# A minibinder against a Mycena metata NTPase-associated domain

The binder covered a largely helical surface, where prolines, isoleucines and phenylalanines lay among polar and charged side chains. This surface belonged to the NACHT-NTPase and P-loop NTPases N-terminal domain-containing protein of Mycena metata.

Target sequence: MPRQPTAVGTRLQEVVSCLRPAIVLLGDLSDAFGTPFVPIISSTVDALIGAVETAKANKEQCTGLLEQVHQLIVAIVQLHVRSESTGGTLAPGILRDIGKFTETLQKIYTFVEGQQGGNIFKRIVHHRDLSGLLKDCQAELRYAFDAFKVIHP

The 90-residue minibinder met it with two helices.

Starting sequence: DDDDDDDDDEEDKDVKKFFGGRLENKFKDVIVFIVVYDNMKKNGKLSDEHREIFEEFLGSMFDSFRELVDDFVLFLKIIEEEDDDDDDDQ

Predicted structure:
């Protein structure tokens, strides 16, 4: 008796259930961040969630990318909370790294678009180096983890 | 396999929607960046380091927009060539 669609589908639902509240919290803290990146992060992650949910290929990998995005959103929220206790704006180095993360999100979204079904997305994939793009995304995520000092439990 | 004439038409519409949406999002990103930059400048919160960072990312966003336009033009050429290739197997 099949119990659920897939283990990947259950994992994805868990990530989304954690990520959506994190995005709402980030949006609520946006004035204290004082950055142009928060609205862009929020809208890009909303689009990314939808794209991962509809992905026809590499759904496990796409879900893994979304999990890493969730961890980084939490880290950005934590940086904001610490910044509030000092009443200061974000340091320029942190602001630069958040900007880079925004660019990384766009690349992740482009990769996940390549995992959609249908002939049109396959034509797009043929003219994009999605393997190279994935490697870039993974390297840039590692940089972001280091930059935001993400601590694993 | 089945005749998929409707699928070809949907693919063209999907391509136009895909690139149109991406171009619109890139433009919106630029506008948001400029608005926040101007607000920080007006409020005296724009250090030299912040200004340099914003100028760098604004430049990157224009470069990304240019790349997207180039991809779109290339994709239109590919679609046109695929239509011609159906005749080439004669």
């Amino acid at each position: 008796m099949p119990r659920q669609p897939t283990a990947v589908g259950t994992r994805l639902q868990e990530v989304v259930s954690c990520l959506r509240p994190a995005i709402v919290l980030l949006g609520d803290l946006s004035d204290a961040f004082g950055t142009p990146f928060v609205p862009i992060i929020s809208s890009t992650v909303d689009a990314l969630i939808g794209a991962v949910e509809t992905a026809k290929a590499n759904k496990e990998q796409c879900t893994g990318l979304l999990e890493q995005v969730h961890q980084l959103i939490v880290a950005i929220v934590q940086l904001h909370v610490r910044s509030e206790s000092t009443g200061g704006t974000l340091a320029p180095g942190i602001l630069r790294d958040i900007g880079k993360f925004t660019e990384t999100l766009q690349k992740i979204y482009t990769f996940v678009e390549g995992q959609q079904g249908g002939n049109i997305f396959k034509r797009i994939v043929h003219h994009r180096d999605l393997s190279g793009l994935l490697k870039d995304c993974q390297a840039e995520l590692r940089y972001a983890f280091d930059a935001f000092k993400v601590i694993h439990p | 396999d089945d005749d998929d004439d409707d699928d070809d038409d949907e693919e063209d519409k999907d391509v136009k929607k895909f690139f149109g949406g991406r171009l619109e999002n890139k433009f919106k990103d630029v506008i948001v960046f400029i608005v926040v930059y101007d607000n920080m400048k007006k409020n005296g919160k724009l250090s030299d380091e912040h200004r340099e960072i914003f100028e760098e990312f604004l430049g990157s966003m224009f470069d990304s927009f240019r790349e997207l336009v180039d991809d779109f033009v290339l994709f239109l050429k590919i679609i046109e060539e695929e239509d011609d290739d159906d005749d080439d197997d004669q």

Every structure and binding effect described here was a computational prediction, not a measurement. A script chose the substitutions, making each candidate from the best design so far.

## Helix 2 around target Pro92

The first candidate changed binder Ile53 to Val and Phe57 to Arg. Ile53 had rested on target Pro92 and Arg96, and Phe57 on Phe37, Gly99 and Glu103. For this variant, the predicted strength of binding shrank sharply. No reliable pose emerged. Arginine may have suited the nonpolar contact with Phe37 poorly, though Val53 could have shared the blame.

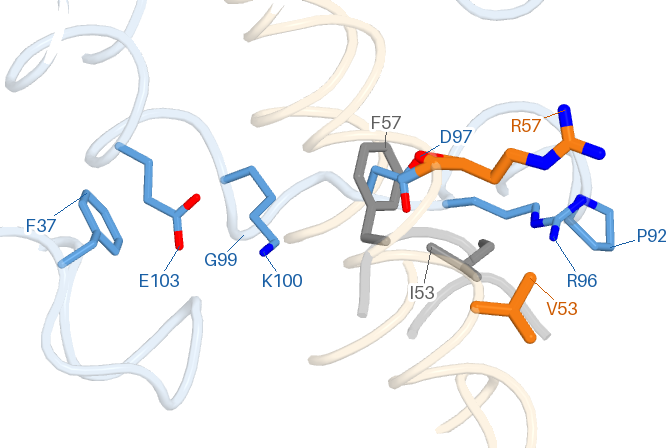
Phe57 to Arg and Ile53 to Val near target Phe37, Pro92 and Arg96, with old side chains gray, new ones orange and target residues blue. Here and below, any dashes link polar atoms that lie close in one sampled model; the text counts only contacts that most of the models share.

Binder Ile53 to Val was next paired with His50 to Phe; the histidine had lain against target Pro92 and Leu95. Following these substitutions, the complex showed impaired binding in the model. The binder could not be placed with confidence. Valine's shorter reach or the loss of histidine's polar ring might have been responsible.

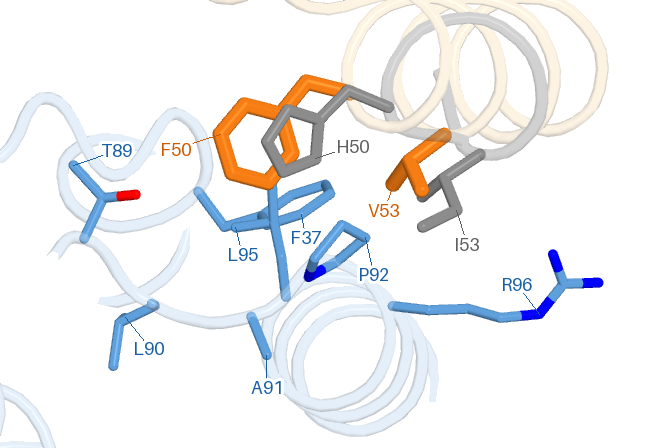
His50 to Phe and Ile53 to Val beside target Leu90, Pro92, Leu95 and Arg96.

## The margin of helix 1

Another candidate changed binder Asp14 to Asn and Gly21 to Arg. Asp14 had only grazed target Ile120, and Gly21 had no lasting partner. The pair was predicted to render the binder more potent at binding, and both were carried forward. Neither new residue held a steady contact, although binder Asp29 gained a hydrogen bond to target Ser43. Replacing flexible glycine may have steadied the helix; local contacts offered no explanation.

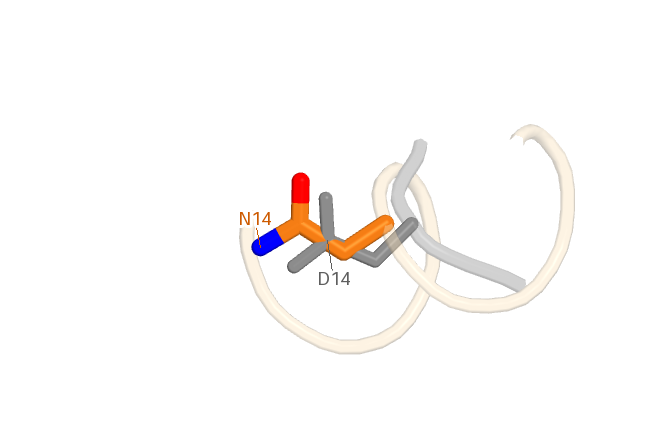
Asp14 to Asn, with the old binder laid onto the new pose and no target residue near enough to draw.

## The ring side chains of helix 2

Binder Phe57 to Gln came with Phe75 to Tyr. Phe57 had contacted target Phe37, Gly99 and Glu103, while Phe75 had spanned Ile120 and Ile124. Predicted affinity came out behind that of the best design so far. Gln57 kept Phe37 and hydrogen-bonded to target Thr102, Tyr75 kept only Ile120, and binder Arg22 lost its hydrogen bond to target Thr110. The new polar contact apparently did not repay these losses.

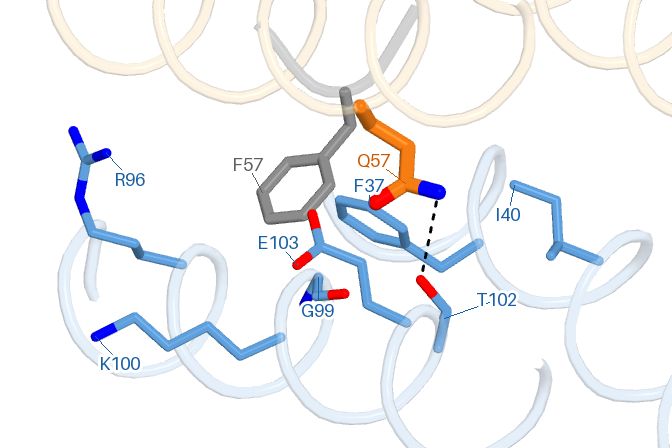
Phe57 to Gln among target Phe37, Gly99, Thr102 and Glu103.

Binder Glu49 to Leu and His50 to Trp altered two neighbors of target Pro92. His50 had also touched Leu95 and hydrogen-bonded to the Leu90 backbone. Computed binding strength fell steeply. There was no trustworthy pose to inspect, but tryptophan may have been too bulky for the histidine site.

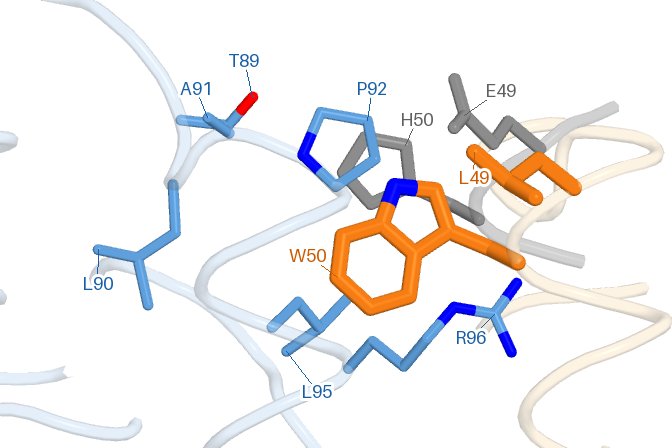
His50 to Trp and Glu49 to Leu, laid onto the earlier design's pose, near target Leu90, Pro92 and Leu95.

The next substitutions were binder Asp12 to Glu and Phe54 to Tyr. Asp12 had brushed target Ile120, and Phe54 had sat against Pro36, Phe37 and Leu95. Following the change, the complex showed improved predicted binding, and both were kept. Their own contacts persisted, while binder Glu11 gained packing against target Gly118 and Ile120 and a hydrogen bond to the Ile120 backbone. Tyrosine preserved the aromatic fit, and the benefit may have come from a subtle reseating of the binder.

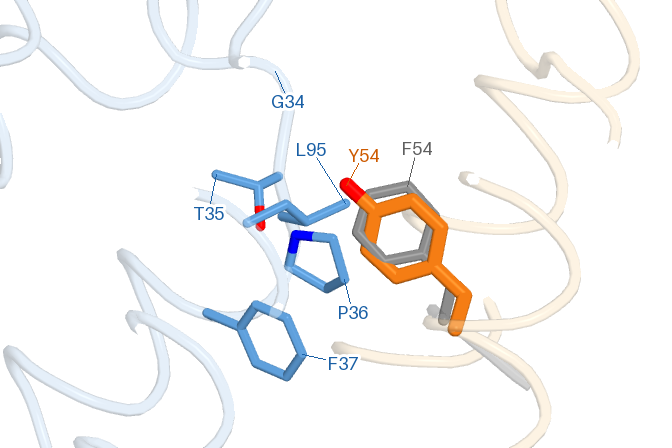
Phe54 to Tyr beside target Thr35, Pro36, Phe37 and Leu95.

## The edge near target Ile120

Binder Glu11 to Ser was combined with Glu81 to Gln. Glu11 had lain along target Gly118, Asn119 and Ile120, hydrogen-bonding to the backbone of the latter two, and Glu81 had formed a salt bridge with Arg123. The substitutions left the binder about equally potent in the prediction and were not adopted. Ser11 made only glancing contacts and Gln81 no steady ones, suggesting that the original interactions were dispensable in this design.

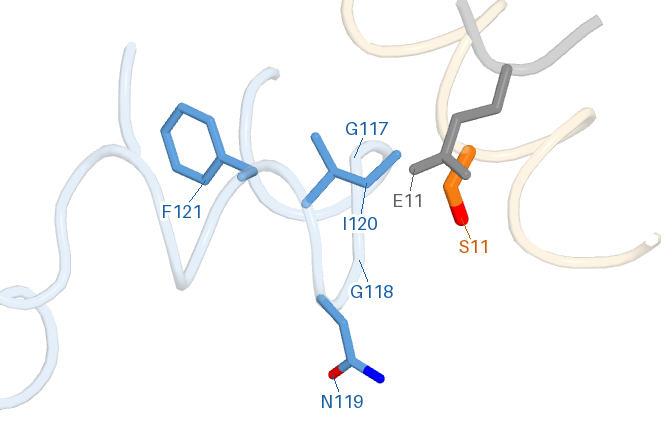
Glu11 to Ser near target Gly118, Asn119 and Ile120.

## The patch around target Phe37

One candidate changed binder Val32 to Leu and Phe57 to His. Val32 had skimmed target Pro36 and Pro39, whereas Phe57 had nestled among Phe37, Arg96, Gly99, Lys100 and Glu103. Its modelled affinity came out behind the best design so far. Leu32 reached Pro39, but His57 retained only Phe37, so the smaller, more polar ring probably filled the site less well.

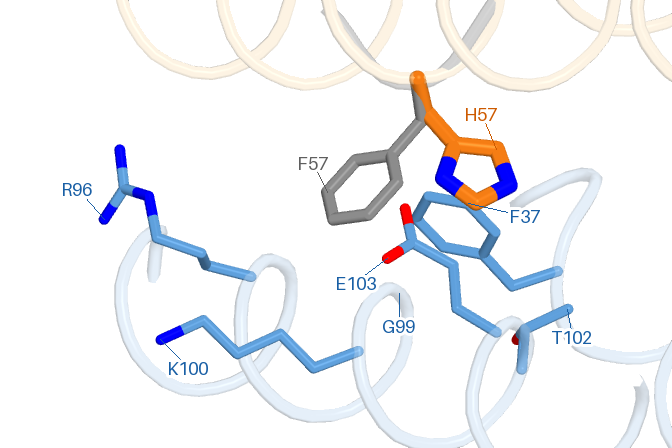
Phe57 to His among target Phe37, Arg96, Gly99 and Glu103.

The same binder positions, with the same starting contacts, then took Val32 to Ile and Phe57 to Leu. For this variant, predicted binding strength shrank. Ile32 met Pro39 and binder Glu11 gained a hydrogen bond to the target Gly118 backbone, but Leu57 held just Phe37 and Gly99. Hydrophobicity alone seemed insufficient at position 57, although enlarging residue 32 could also have hurt.

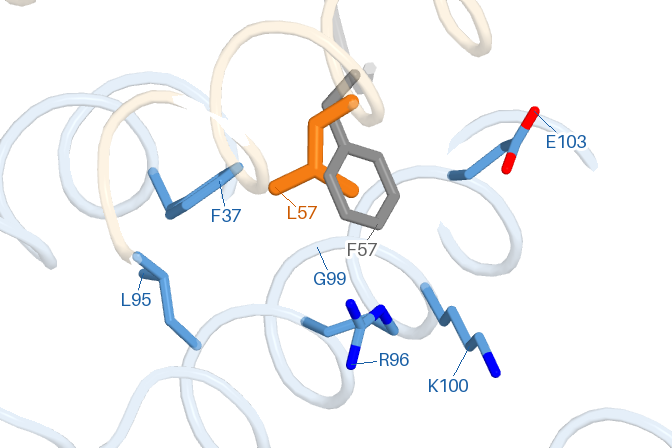
Phe57 to Leu near target Phe37, Leu95, Gly99 and Lys100.

## The nonpolar face of helix 1 and its neighbors

Binder Val15 to Thr accompanied Phe18 to Ile. Val15 had touched target Ile120 and Phe121, and Phe18 had touched Glu113 and Phe121. Following these substitutions, the modelled complex bound better and became the best design so far. Thr15 kept Ile120, Ile18 kept Phe121, and binder Arg22 lost its packing against target Tyr109. These sparser contacts did not explain the gain.

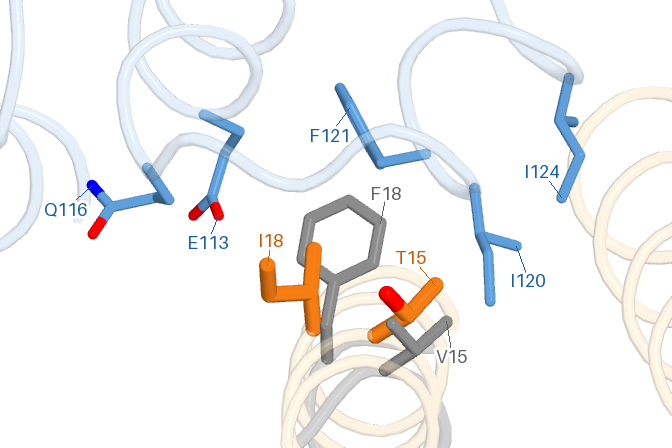
Phe18 to Ile and Val15 to Thr beside target Glu113, Ile120 and Phe121.

Binder Phe33 to Gly was tried with Glu49 to Ser. Phe33 had covered target Pro36, Phe37 and Ile40, and Glu49 had leaned on Pro92. The pair was predicted to make the binder far less potent. No dependable pose remained. Glycine likely emptied a hydrophobic contact and loosened the helix, though its effect was not separated from that of Ser49.

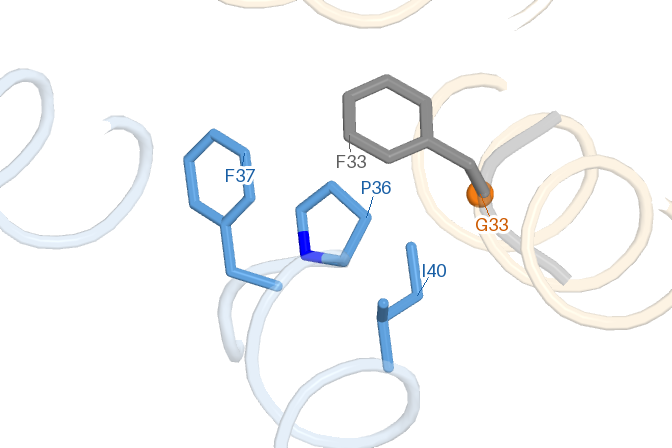
Phe33 to Gly, laid onto the earlier design's pose, by target Pro36, Phe37 and Ile40.

A triple candidate changed binder Phe19 to Tyr, His50 to Val and Glu67 to Asp. Phe19 had contacted target Phe121 and Ile124, His50 had held Leu90, Pro92 and Leu95, and Glu67 had formed a salt bridge with Arg128. Its computed affinity trailed the best design so far. Tyr19 kept both partners, Val50 kept only Leu95, and Asp67 still touched Arg128 but exchanged the salt bridge for a backbone hydrogen bond. Binder Ile78 also lost its packing against target Ile124, and Glu82 its salt bridge with Arg123. Losing histidine's compact, hydrogen-bonding ring was a plausible cost common to all three replacements at position 50.

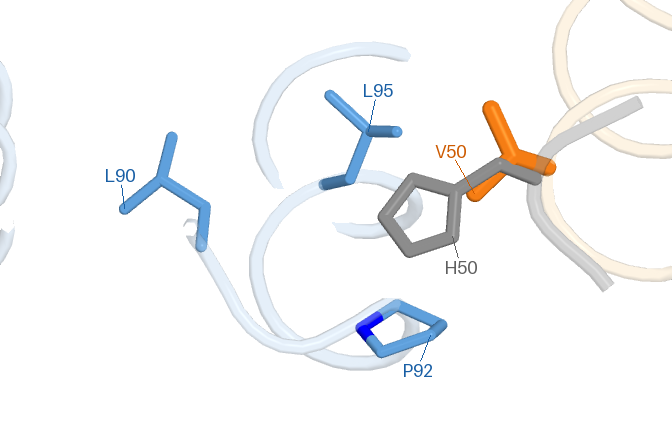
His50 to Val beside target Leu90, Pro92 and Leu95.

## The polar surface around target Gln106

Binder Phe19 to Trp was paired with Asp29 to Ser. Phe19 had lain on target Phe121 and Ile124, while Asp29 had touched Ile40 and hydrogen-bonded to Ser43 and Gln106. The expected strength of binding declined. Trp19 kept its partners, and Ser29 kept Ile40 but neither hydrogen bond. Serine was perhaps too short, though tryptophan's bulk could have contributed.

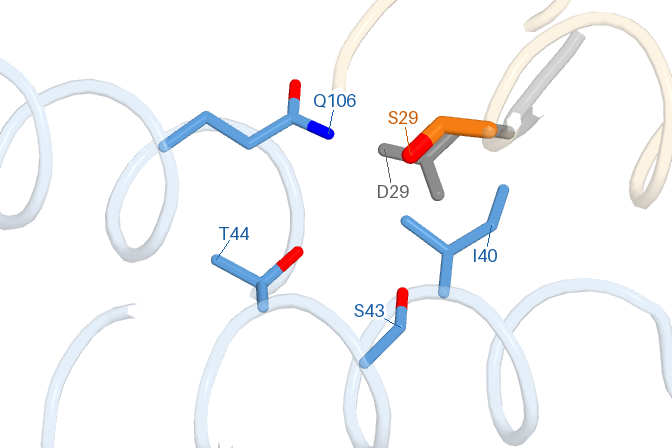
Asp29 to Ser near target Ile40, Ser43, Thr44 and Gln106.

Binder Arg22 to Ile, Lys26 to Glu and Phe62 to Lys came together. Arg22 had loosely brushed target Tyr109, Thr110, Glu113 and Phe121, Lys26 had hydrogen-bonded to Gln106, and Phe62 had no stable partner. Afterward the complex showed improved predicted binding, and all three were retained. Ile22 settled against Thr110, Glu113 and Phe121, Glu26 grazed Gln106 and Thr110, and Lys62 made no lasting contact.

Binder Asn14, Arg21 and Asn25 gained contacts with target Gln116, Glu113 and Tyr109, respectively. Meanwhile, binder Asp29 lost its bond to Ser43, and Ile78 and Glu82 lost their hold on target Arg123. A compact nonpolar residue at position 22 may have let helix 1 sit closer.

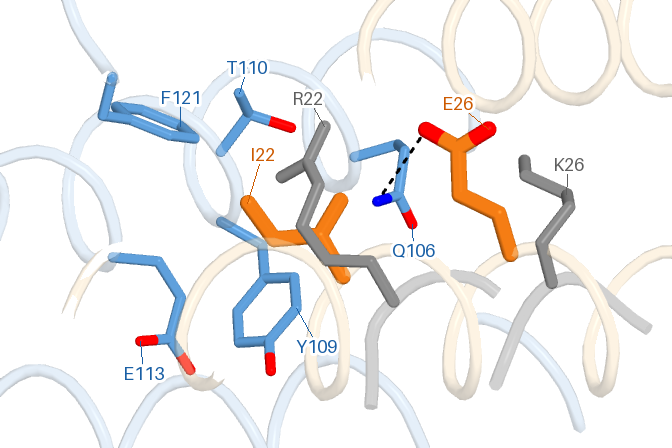
Arg22 to Ile and Lys26 to Glu among target Gln106, Thr110, Glu113 and Phe121.

## The loop at target His126

Binder Glu11 to Asp was joined by Asp71 to Gln. Glu11 had hydrogen-bonded to the backbone of target Asn119 and Ile120. Asp71 had touched Ile124 and Val125 and hydrogen-bonded to both the backbone and side chain of His126. The substitutions rendered the binder much less potent in the model, and its placement became uncertain. Since position 11 had earlier tolerated serine, Gln71 was the likelier cause.

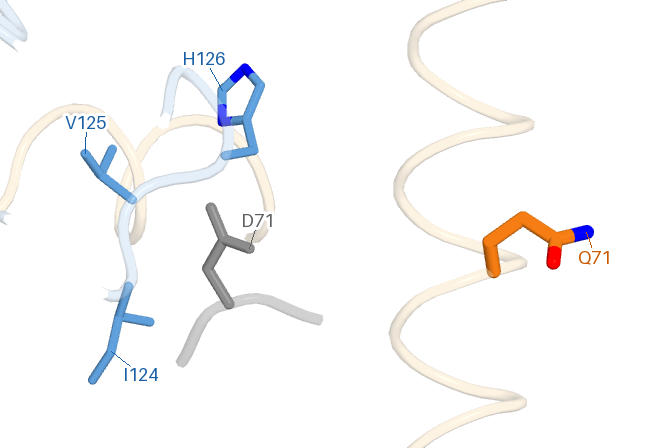
Asp71 to Gln, laid onto the earlier design's pose, near target Ile124, Val125 and His126.

Binder Asp71 to Gln was also combined with Phe57 to His, altering the residues that held target His126 and the Phe37 site. Predicted affinity came out far behind the best design so far. His57 touched target Phe37, Thr102 and Glu103, with hydrogen bonds to Glu103 and the Gly99 backbone. Gln71 touched only Arg128, and binder Leu74 lost target Ile124. The longer, neutral glutamine apparently could not reproduce aspartate's grip on the loop.

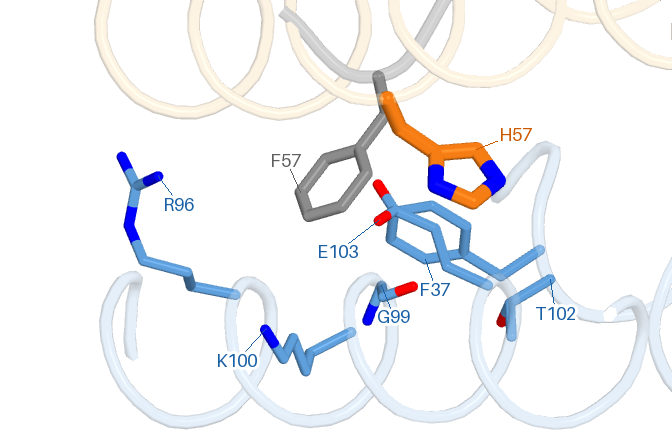
Phe57 to His beside target Phe37, Gly99, Thr102 and Glu103.

## The whole interface

The best design overall carried Asp12 to Glu, Asp14 to Asn, Val15 to Thr, Phe18 to Ile, Gly21 to Arg, Arg22 to Ile, Lys26 to Glu, Phe54 to Tyr and Phe62 to Lys. It was predicted to bind far better than the start, with a confidently modelled interface.

Final sequence: DDDDDDDDDEEEKNTKKIFGRILENEFKDVIVFIVVYDNMKKNGKLSDEHREIYEEFLGSMKDSFRELVDDFVLFLKIIEEEDDDDDDDQ

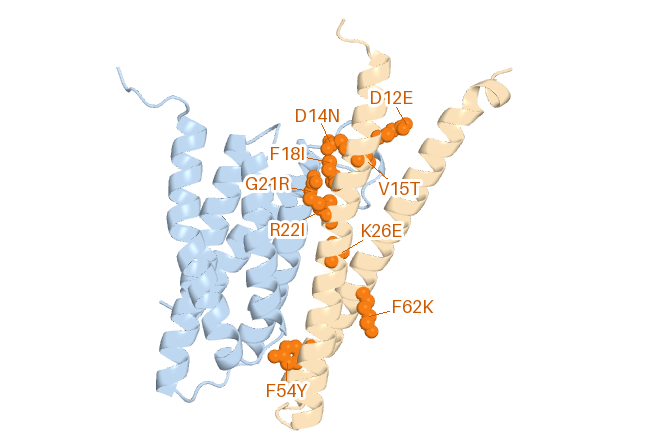
The final complex, with the target pale blue, the binder pale orange and side chains that differ from the start as orange spheres.

Because substitutions always came in groups, preferences at single positions remained inferences. The predictions favored aromatic binder residues around target Pro36 and Phe37, namely Phe33, Tyr54 and Phe57, with Ile53 against target Pro92. Near target Phe121, they favored branched nonpolar side chains at binder positions 18 and 22, alongside Phe19, while binder Arg21 formed a salt bridge with target Glu113.

They also favored compact polar anchors: binder His50 at the target Leu90 backbone, Asp71 at His126, and Asp29 beside Ile40, where it ultimately hydrogen-bonded to Thr44. They disfavored every candidate that replaced binder Phe57, His50 or Glu49, removed the Phe33 ring, shortened Ile53 or Asp29, or exchanged Asp71 for glutamine, even when new hydrogen bonds appeared.